Side-chain swaps in a minibinder against a Longimicrobium membrane protein

The target is a putative membrane protein from Longimicrobium, or possibly one domain of it.

Target sequence: MKAGKTLAALGLTLSMAACSAGMNGAMIGSVDAFADPNVAASASASNMDEIQTSQLALQKTQNAAVREFAQMMVNEHGTFEREMQTLLQQKGMAPVDNAHSGTWKRNLPRTLEMLRAMNGAQFDMAYMTHQVGGHEMTLNTIDTTLLPNTRDPQMREMLQNRVRPAVVQHLQRARQILAGM

Starting binder sequence: LEDLLDEIDEDDEDDDEDESDEARIARRIVKRELKAQIIDFSETGHDEHFPIVRRLWREFLRALRRQDRR

Modelled complex:
Amino acid sequence: MKAGKTLAALGLTLSMAACSAGMNGAMIGSVDAFADPNVAASASASNMDEIQTSQLALQKTQNAAVREFAQMMVNEHGTFEREMQTLLQQKGMAPVDNAHSGTWKRNLPRTLEMLRAMNGAQFDMAYMTHQVGGHEMTLNTIDTTLLPNTRDPQMREMLQNRVRPAVVQHLQRARQILAGM
Amino acid sequence: LEDLLDEIDEDDEDDDEDESDEARIARRIVKRELKAQIIDFSETGHDEHFPIVRRLWREFLRALRRQDRR
């Protein structure tokens, strides 16, 4: 089981044969395995988690602060997702999944089932715990992976000047709500 | 990895047995899910998230205990 799990790159998709198709002077150039399409897929996967878990919270919570927070998540992450899709269309780019986006996508149905199993204050605490964790992880990913690998200037501007500041504010608010419980 | 999973279990073992059924069920459900996330992060090379999971588990337990006393 030497899976190379320290390599979050598209290691299982490294097509050495494609790189070796008789190119003169060109050798392997696949060491940069996280590019703009991967950034987009990762951002979209986390946006979808925020939107869907928050839509569930709008259906289940009776806590006014949690409801207000969940509405903000649906609205703002919905906007970020639409803007990403527009940018991808303008650039002729399709999102490309990766280990990070795949983890979010696999976890989402499990997270929803966990949240559906709870009600009342326990639902509210689990939802807000998920929100704090998700935003902390997203902020760390933005700083360590997304921004360093984003090459398209418009995508970088969106992440740095719109998405990241919103994630910081969301995180601060989520922490306040969880701490007050 | 194994150290973090052990810490998740040890934090769960510190409480009195006076909690409500709803708190016990929620604690069990959330613990199971956080452990599943830790395993997924380990398998995909995202162990940079381990400290976040550990702190969130402790914060969740603290919040759950406060609510249960009410």

All structures and effects described here came from comparing computer-predicted complexes, and none was measured.

The first variant carried E33T in the binder's second helix, and computed binding went up. E33 had rested against the target's R110 and M114 and formed a salt bridge with R110. Threonine kept both neighbours but gave up the bridge. Elsewhere, binder V30 gained contact with target M114 and binder D40 hydrogen-bonded to target N107, while binder R66 lost its bond to the backbone of target A179. The shorter side chain may have let the helix settle more comfortably. This variant became the parent sequence.

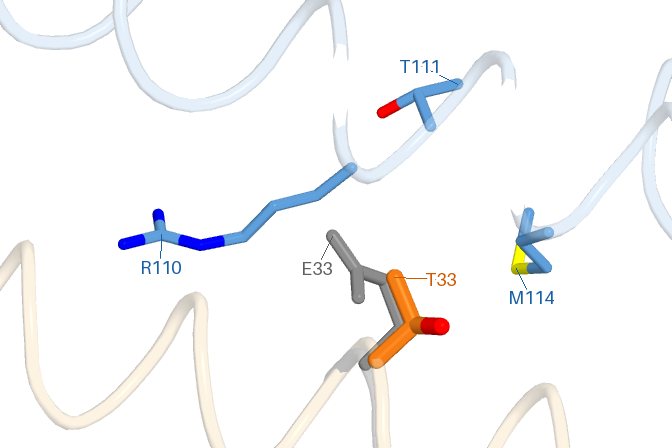
E33T beside target R110, T111 and M114, with the old side chain in gray, the new one in orange and target residues in blue. In every panel, a dashed line is a polar contact in that particular model; only those that persist from model to model count as bonds in the text.

Q67E, near the end of the binder's third helix, left computed binding about the same. Glutamate lay against target A121 and M125 just as glutamine had. The two side chains are nearly the same shape, and the added charge apparently mattered little here. The parent sequence was kept.

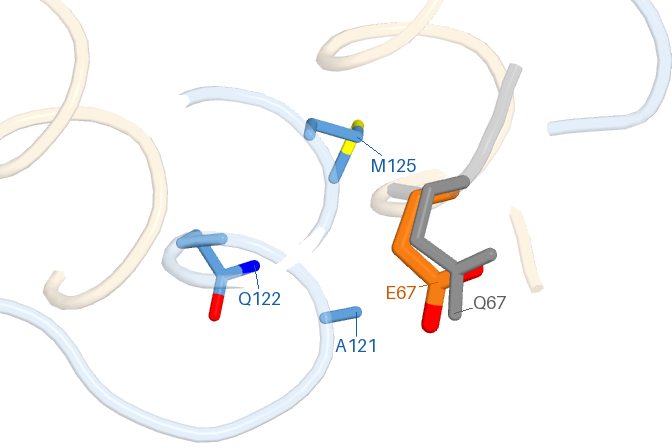
Q67E with target A121, Q122 and M125.

With R55Q, also in the third helix, the design ranked worse. R55 had formed a salt bridge with target E136, although it also sat near the like charge of target R175. Glutamine found no lasting partner, and the bond from binder D40 to target N107 disappeared too. The attraction to E136 probably outweighed any repulsion from R175, and arginine stayed.

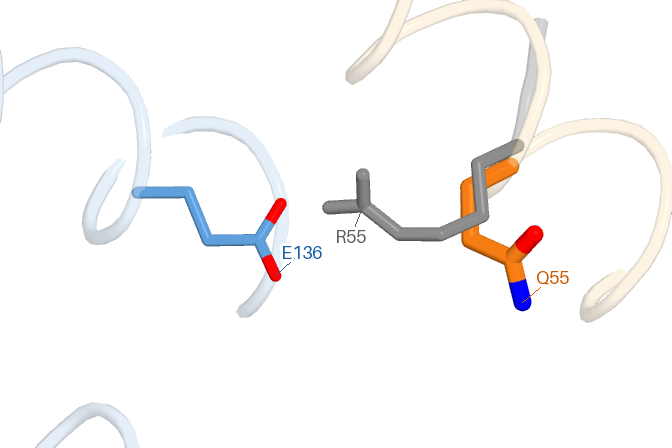
R55Q with target E136.

One turn earlier in that helix, I52R brought a predicted loss. Isoleucine had fitted against target E136 and M137. Arginine retained both contacts and added a hydrogen bond to the backbone of target G133. That bond may not have repaid the cost of putting a flexible, charged group where a compact hydrophobic one had been. The swap was dropped.

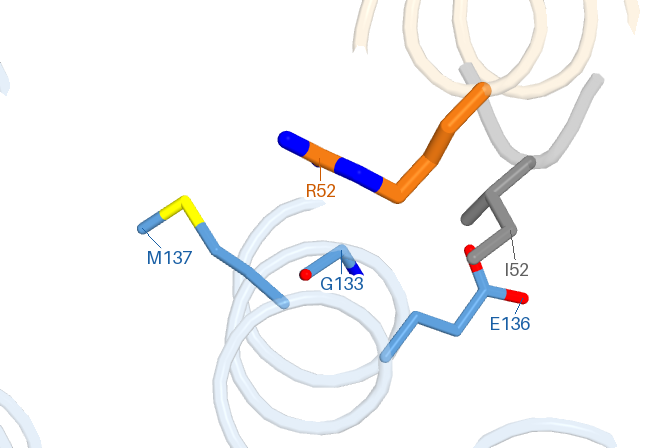
I52R with target G133, E136 and M137.

F60S, further along the third helix, made the binder far less likely to bind, by the model. The phenylalanine ring had covered target M125, A126 and T129. With serine, the model could not place the binder reliably, so no new contacts could be read. Removing the ring probably stripped away a central hydrophobic anchor, and the variant was set aside.

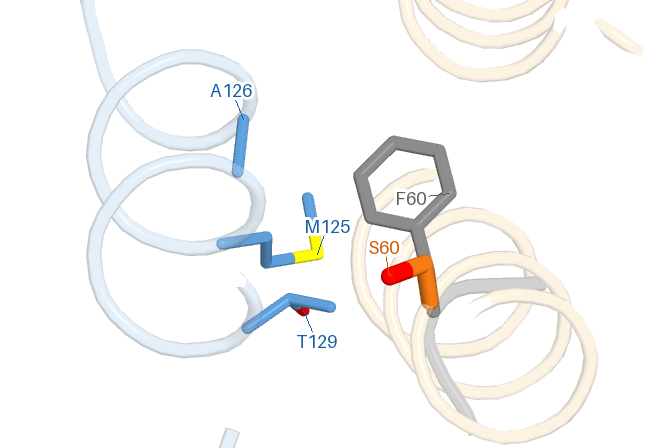
F60S laid onto the parent's pose, with target M125, A126 and T129.

At the same position, F60W sent computed binding sharply down. Tryptophan still reached target M125 and T129 but no longer met A126. In the binder's second helix, A26 lost target M118 and Q122 and D40 lost its bond to target N107, although Q37 gained a hydrogen bond to target T111. The larger ring seemed to shift the binder's seating. Together with the serine result, this suggested a site sized for phenylalanine, which was retained.

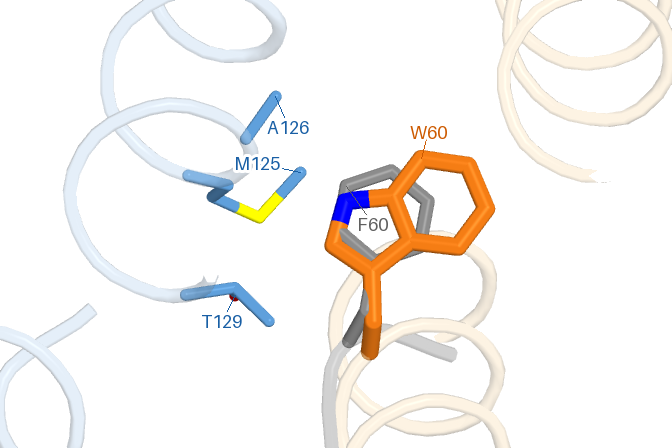
F60W with target M125, A126 and T129.

The swap I29R, in the second helix, was predicted to destabilize the complex. Isoleucine had leaned on target M114, whereas arginine touched A117 instead, and binder A26 came away from target M118. This methionine-rich surface likely suited a hydrophobic side chain better than a charged one. The parent sequence stood.

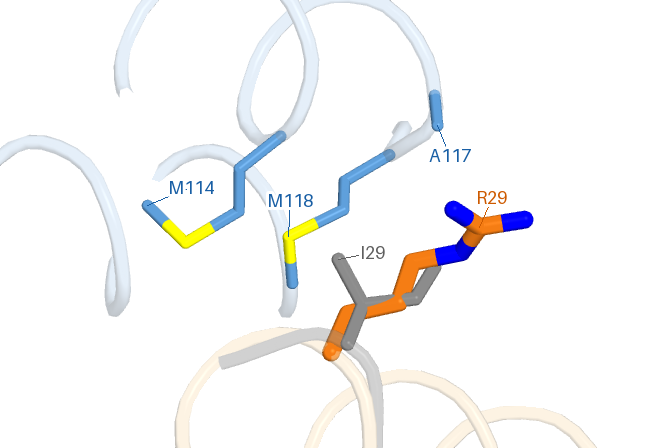
I29R with target M114, A117 and M118.

I29L ranked about level with the parent sequence. Leucine traded target M114 for M118, while the binder's V30, T33 and D40 lost their contacts with target M118, R110 and N107, respectively. The position seemed to tolerate some rearrangement as long as its side chain stayed hydrophobic. With nothing gained, isoleucine remained.

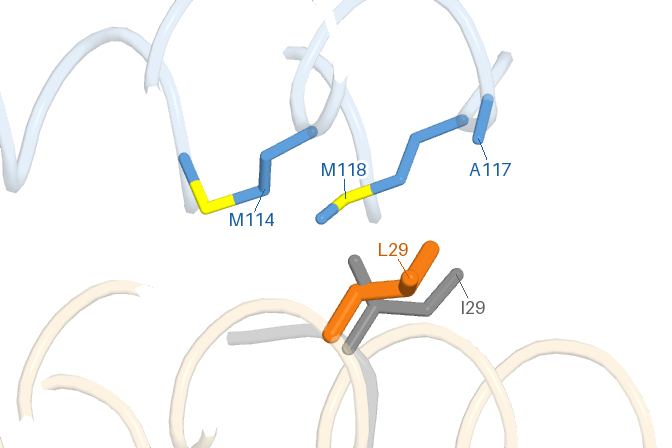
I29L with target M114, A117 and M118.

For E22Y, near the start of the second helix, the model gave a large predicted loss. Glutamate had only grazed target Q122, and tyrosine did the same, so the contacts did not explain the result. An acidic residue near a helix's amino end can help stabilize it, but such a role here was only a guess. The swap was not kept.

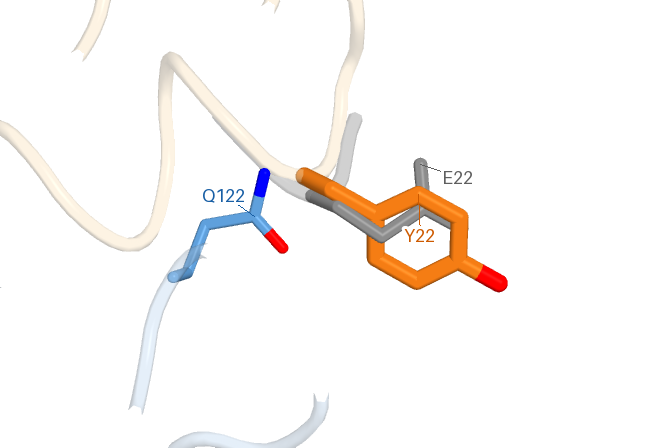
E22Y with target Q122.

Computed binding went down with A36E, in the middle of the second helix. Alanine had sat against target R110, and glutamate held that contact while adding a salt bridge. An exposed ion pair competes with water and can be worth little, and the new charge may also have been unwelcome one turn from the binder's own D40. Alanine was kept.

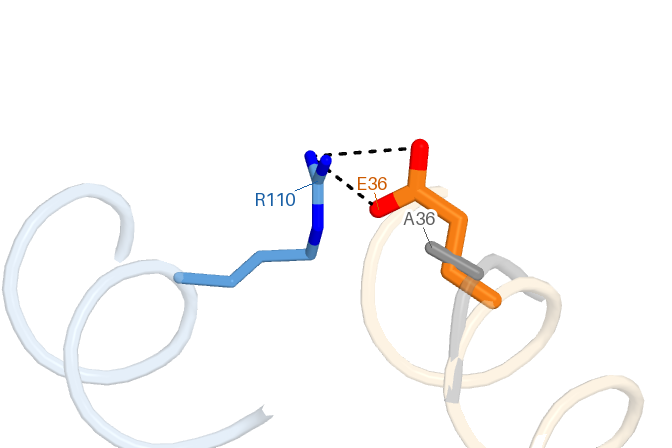
A36E with target R110.

I52K returned to the third helix and ranked far worse. Where isoleucine had nestled against target E136 and M137, lysine left the model without a dependable arrangement of the complex. Both positive residues tried here had now fared poorly despite the nearby acidic E136, which suggested that hydrophobic contact was what this position mainly supplied. I52 stayed.

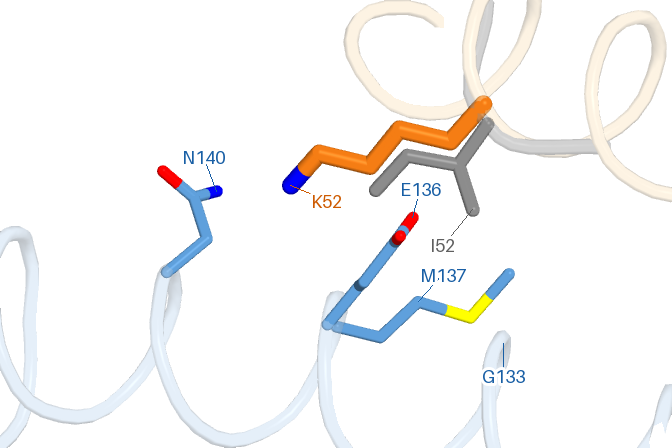
I52K laid onto the parent's pose, with target G133, E136, M137 and N140.

L64F, in the third helix, was predicted to destabilize the complex severely. Leucine had touched target M125, and phenylalanine touched both M125 and Q122. The contacts alone did not account for such a drop, though a rigid ring may have crowded a patch already shared with binder F60, A63 and Q67. The variant was discarded.

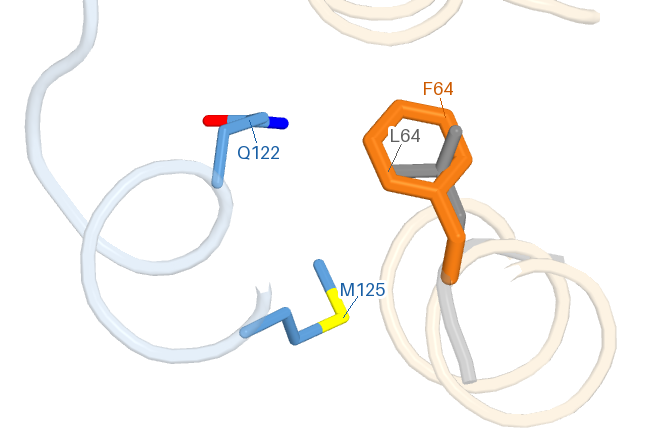
L64F with target Q122 and M125.

Back in the second helix, A36L produced no clear predicted change. Leucine met target R110 as alanine had, while binder T33 lost touch with that arginine. Since a larger side chain was tolerated, the earlier loss with glutamate more likely came from charge than from size. The parent sequence was left as it was.

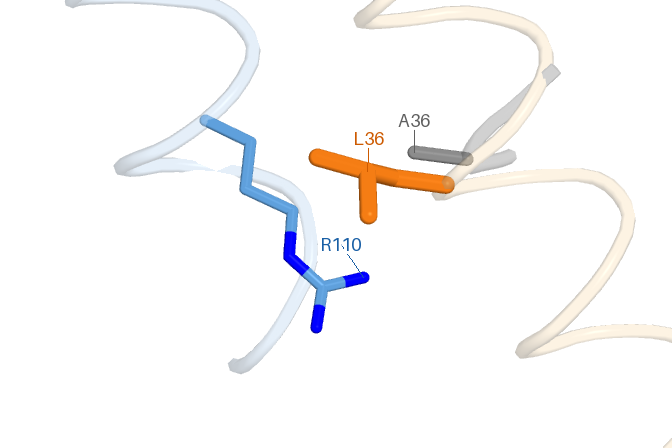
A36L with target R110.

A23R, early in the second helix, made the design less likely to bind, by the model. Alanine had only brushed target Q122, and arginine made fuller contact with it. Binder R66 also gained hydrogen bonds to the backbone of target L178 and A179. These additions offered no explanation for the loss, and showed that a better-connected interface need not rank better. The swap was dropped.

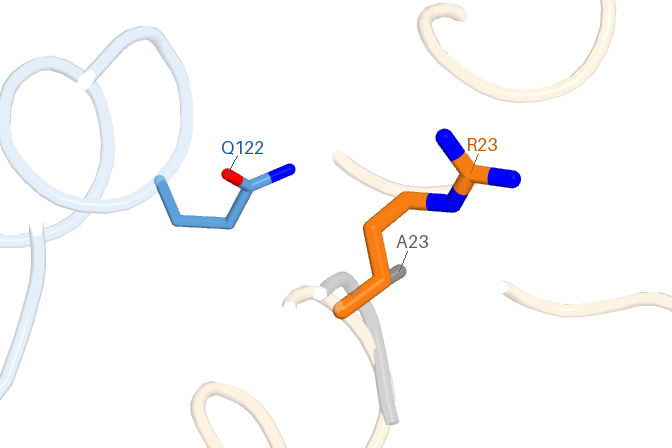
A23R with target Q122.

H46Q, in the loop between the binder's second and third helices, brought a predicted gain. Histidine had rested against target A99 and H100 and hydrogen-bonded to the backbone of A99. Glutamine kept the backbone bond and replaced the packing with hydrogen bonds to target H100 and T103, though binder D40 lost its bond to target N107. A flexible amide that both donates and accepts hydrogen bonds probably matched this polar patch better than the ring did. This variant, carrying E33T and H46Q, became the parent sequence.

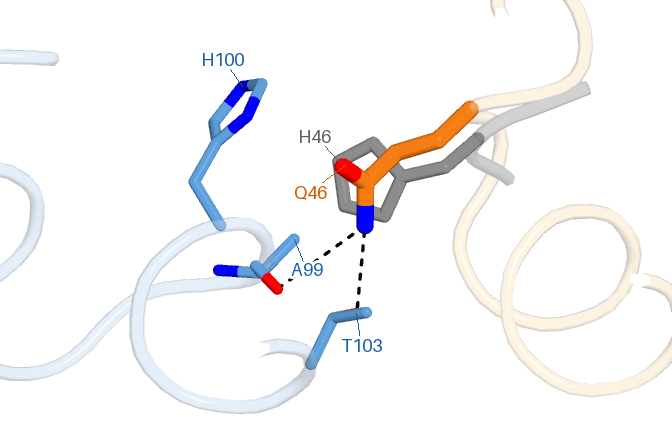
H46Q with target A99, H100 and T103.

Q67E was tried again on the new parent sequence, and computed binding held roughly steady. Glutamate once more reproduced glutamine's contacts with target A121 and M125, so the position appeared indifferent to this charge in both backgrounds. Glutamine was retained.

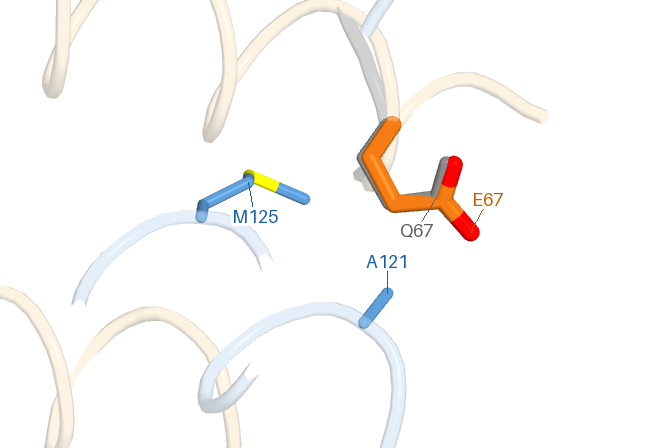
Q67E with target A121 and M125.

The best design overall combined E33T and H46Q. It ranked better than the starting binder, and the model was confident in its interface.

Final binder sequence: LEDLLDEIDEDDEDDDEDESDEARIARRIVKRTLKAQIIDFSETGQDEHFPIVRRLWREFLRALRRQDRR

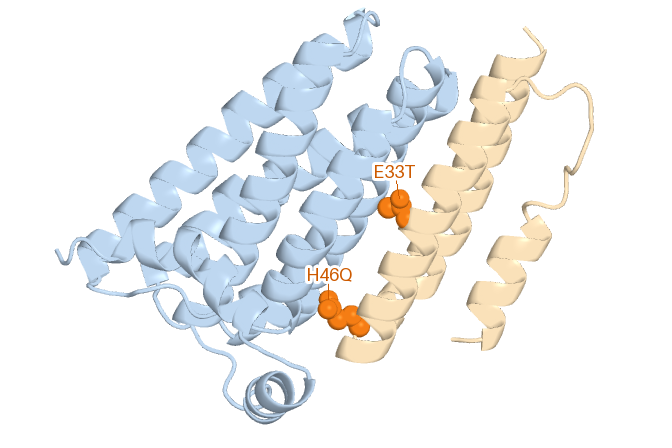
The final complex, with the target in pale blue, the binder in pale orange and the side chains that differ from the start as orange spheres.

The predictions favored a binder that covered the target's methionines with closely fitted hydrophobic side chains. In the third helix, that meant phenylalanine at 60 over target M125, A126 and T129, leucine at 64 on target M125, and isoleucine at 52 against target E136 and M137. In the second helix, it meant isoleucine or leucine at 29 near target M114 and M118, threonine at 33 against M114, and an uncharged residue at 36 beside target R110. The binder's A26, V30, F41, H49, L56 and A63 filled out this surface but were never varied.

Among polar contacts, the model preferred glutamine at binder position 46, bonding to target A99, H100 and T103, and arginine at 55, pairing with target E136. Binder D40 ended up hydrogen-bonded to target T103 and salt-bridged to R106, although its contribution was not tested. Position 67 accepted either glutamine or glutamate.

The predictions argued against shrinking or enlarging binder F60, placing an aromatic ring at 64 or 22, and introducing a positive charge at 23, 29 or 52. They also gave no reason to pursue a salt bridge with target R110, since the design ranked better without one from position 33 and worse with one from position 36.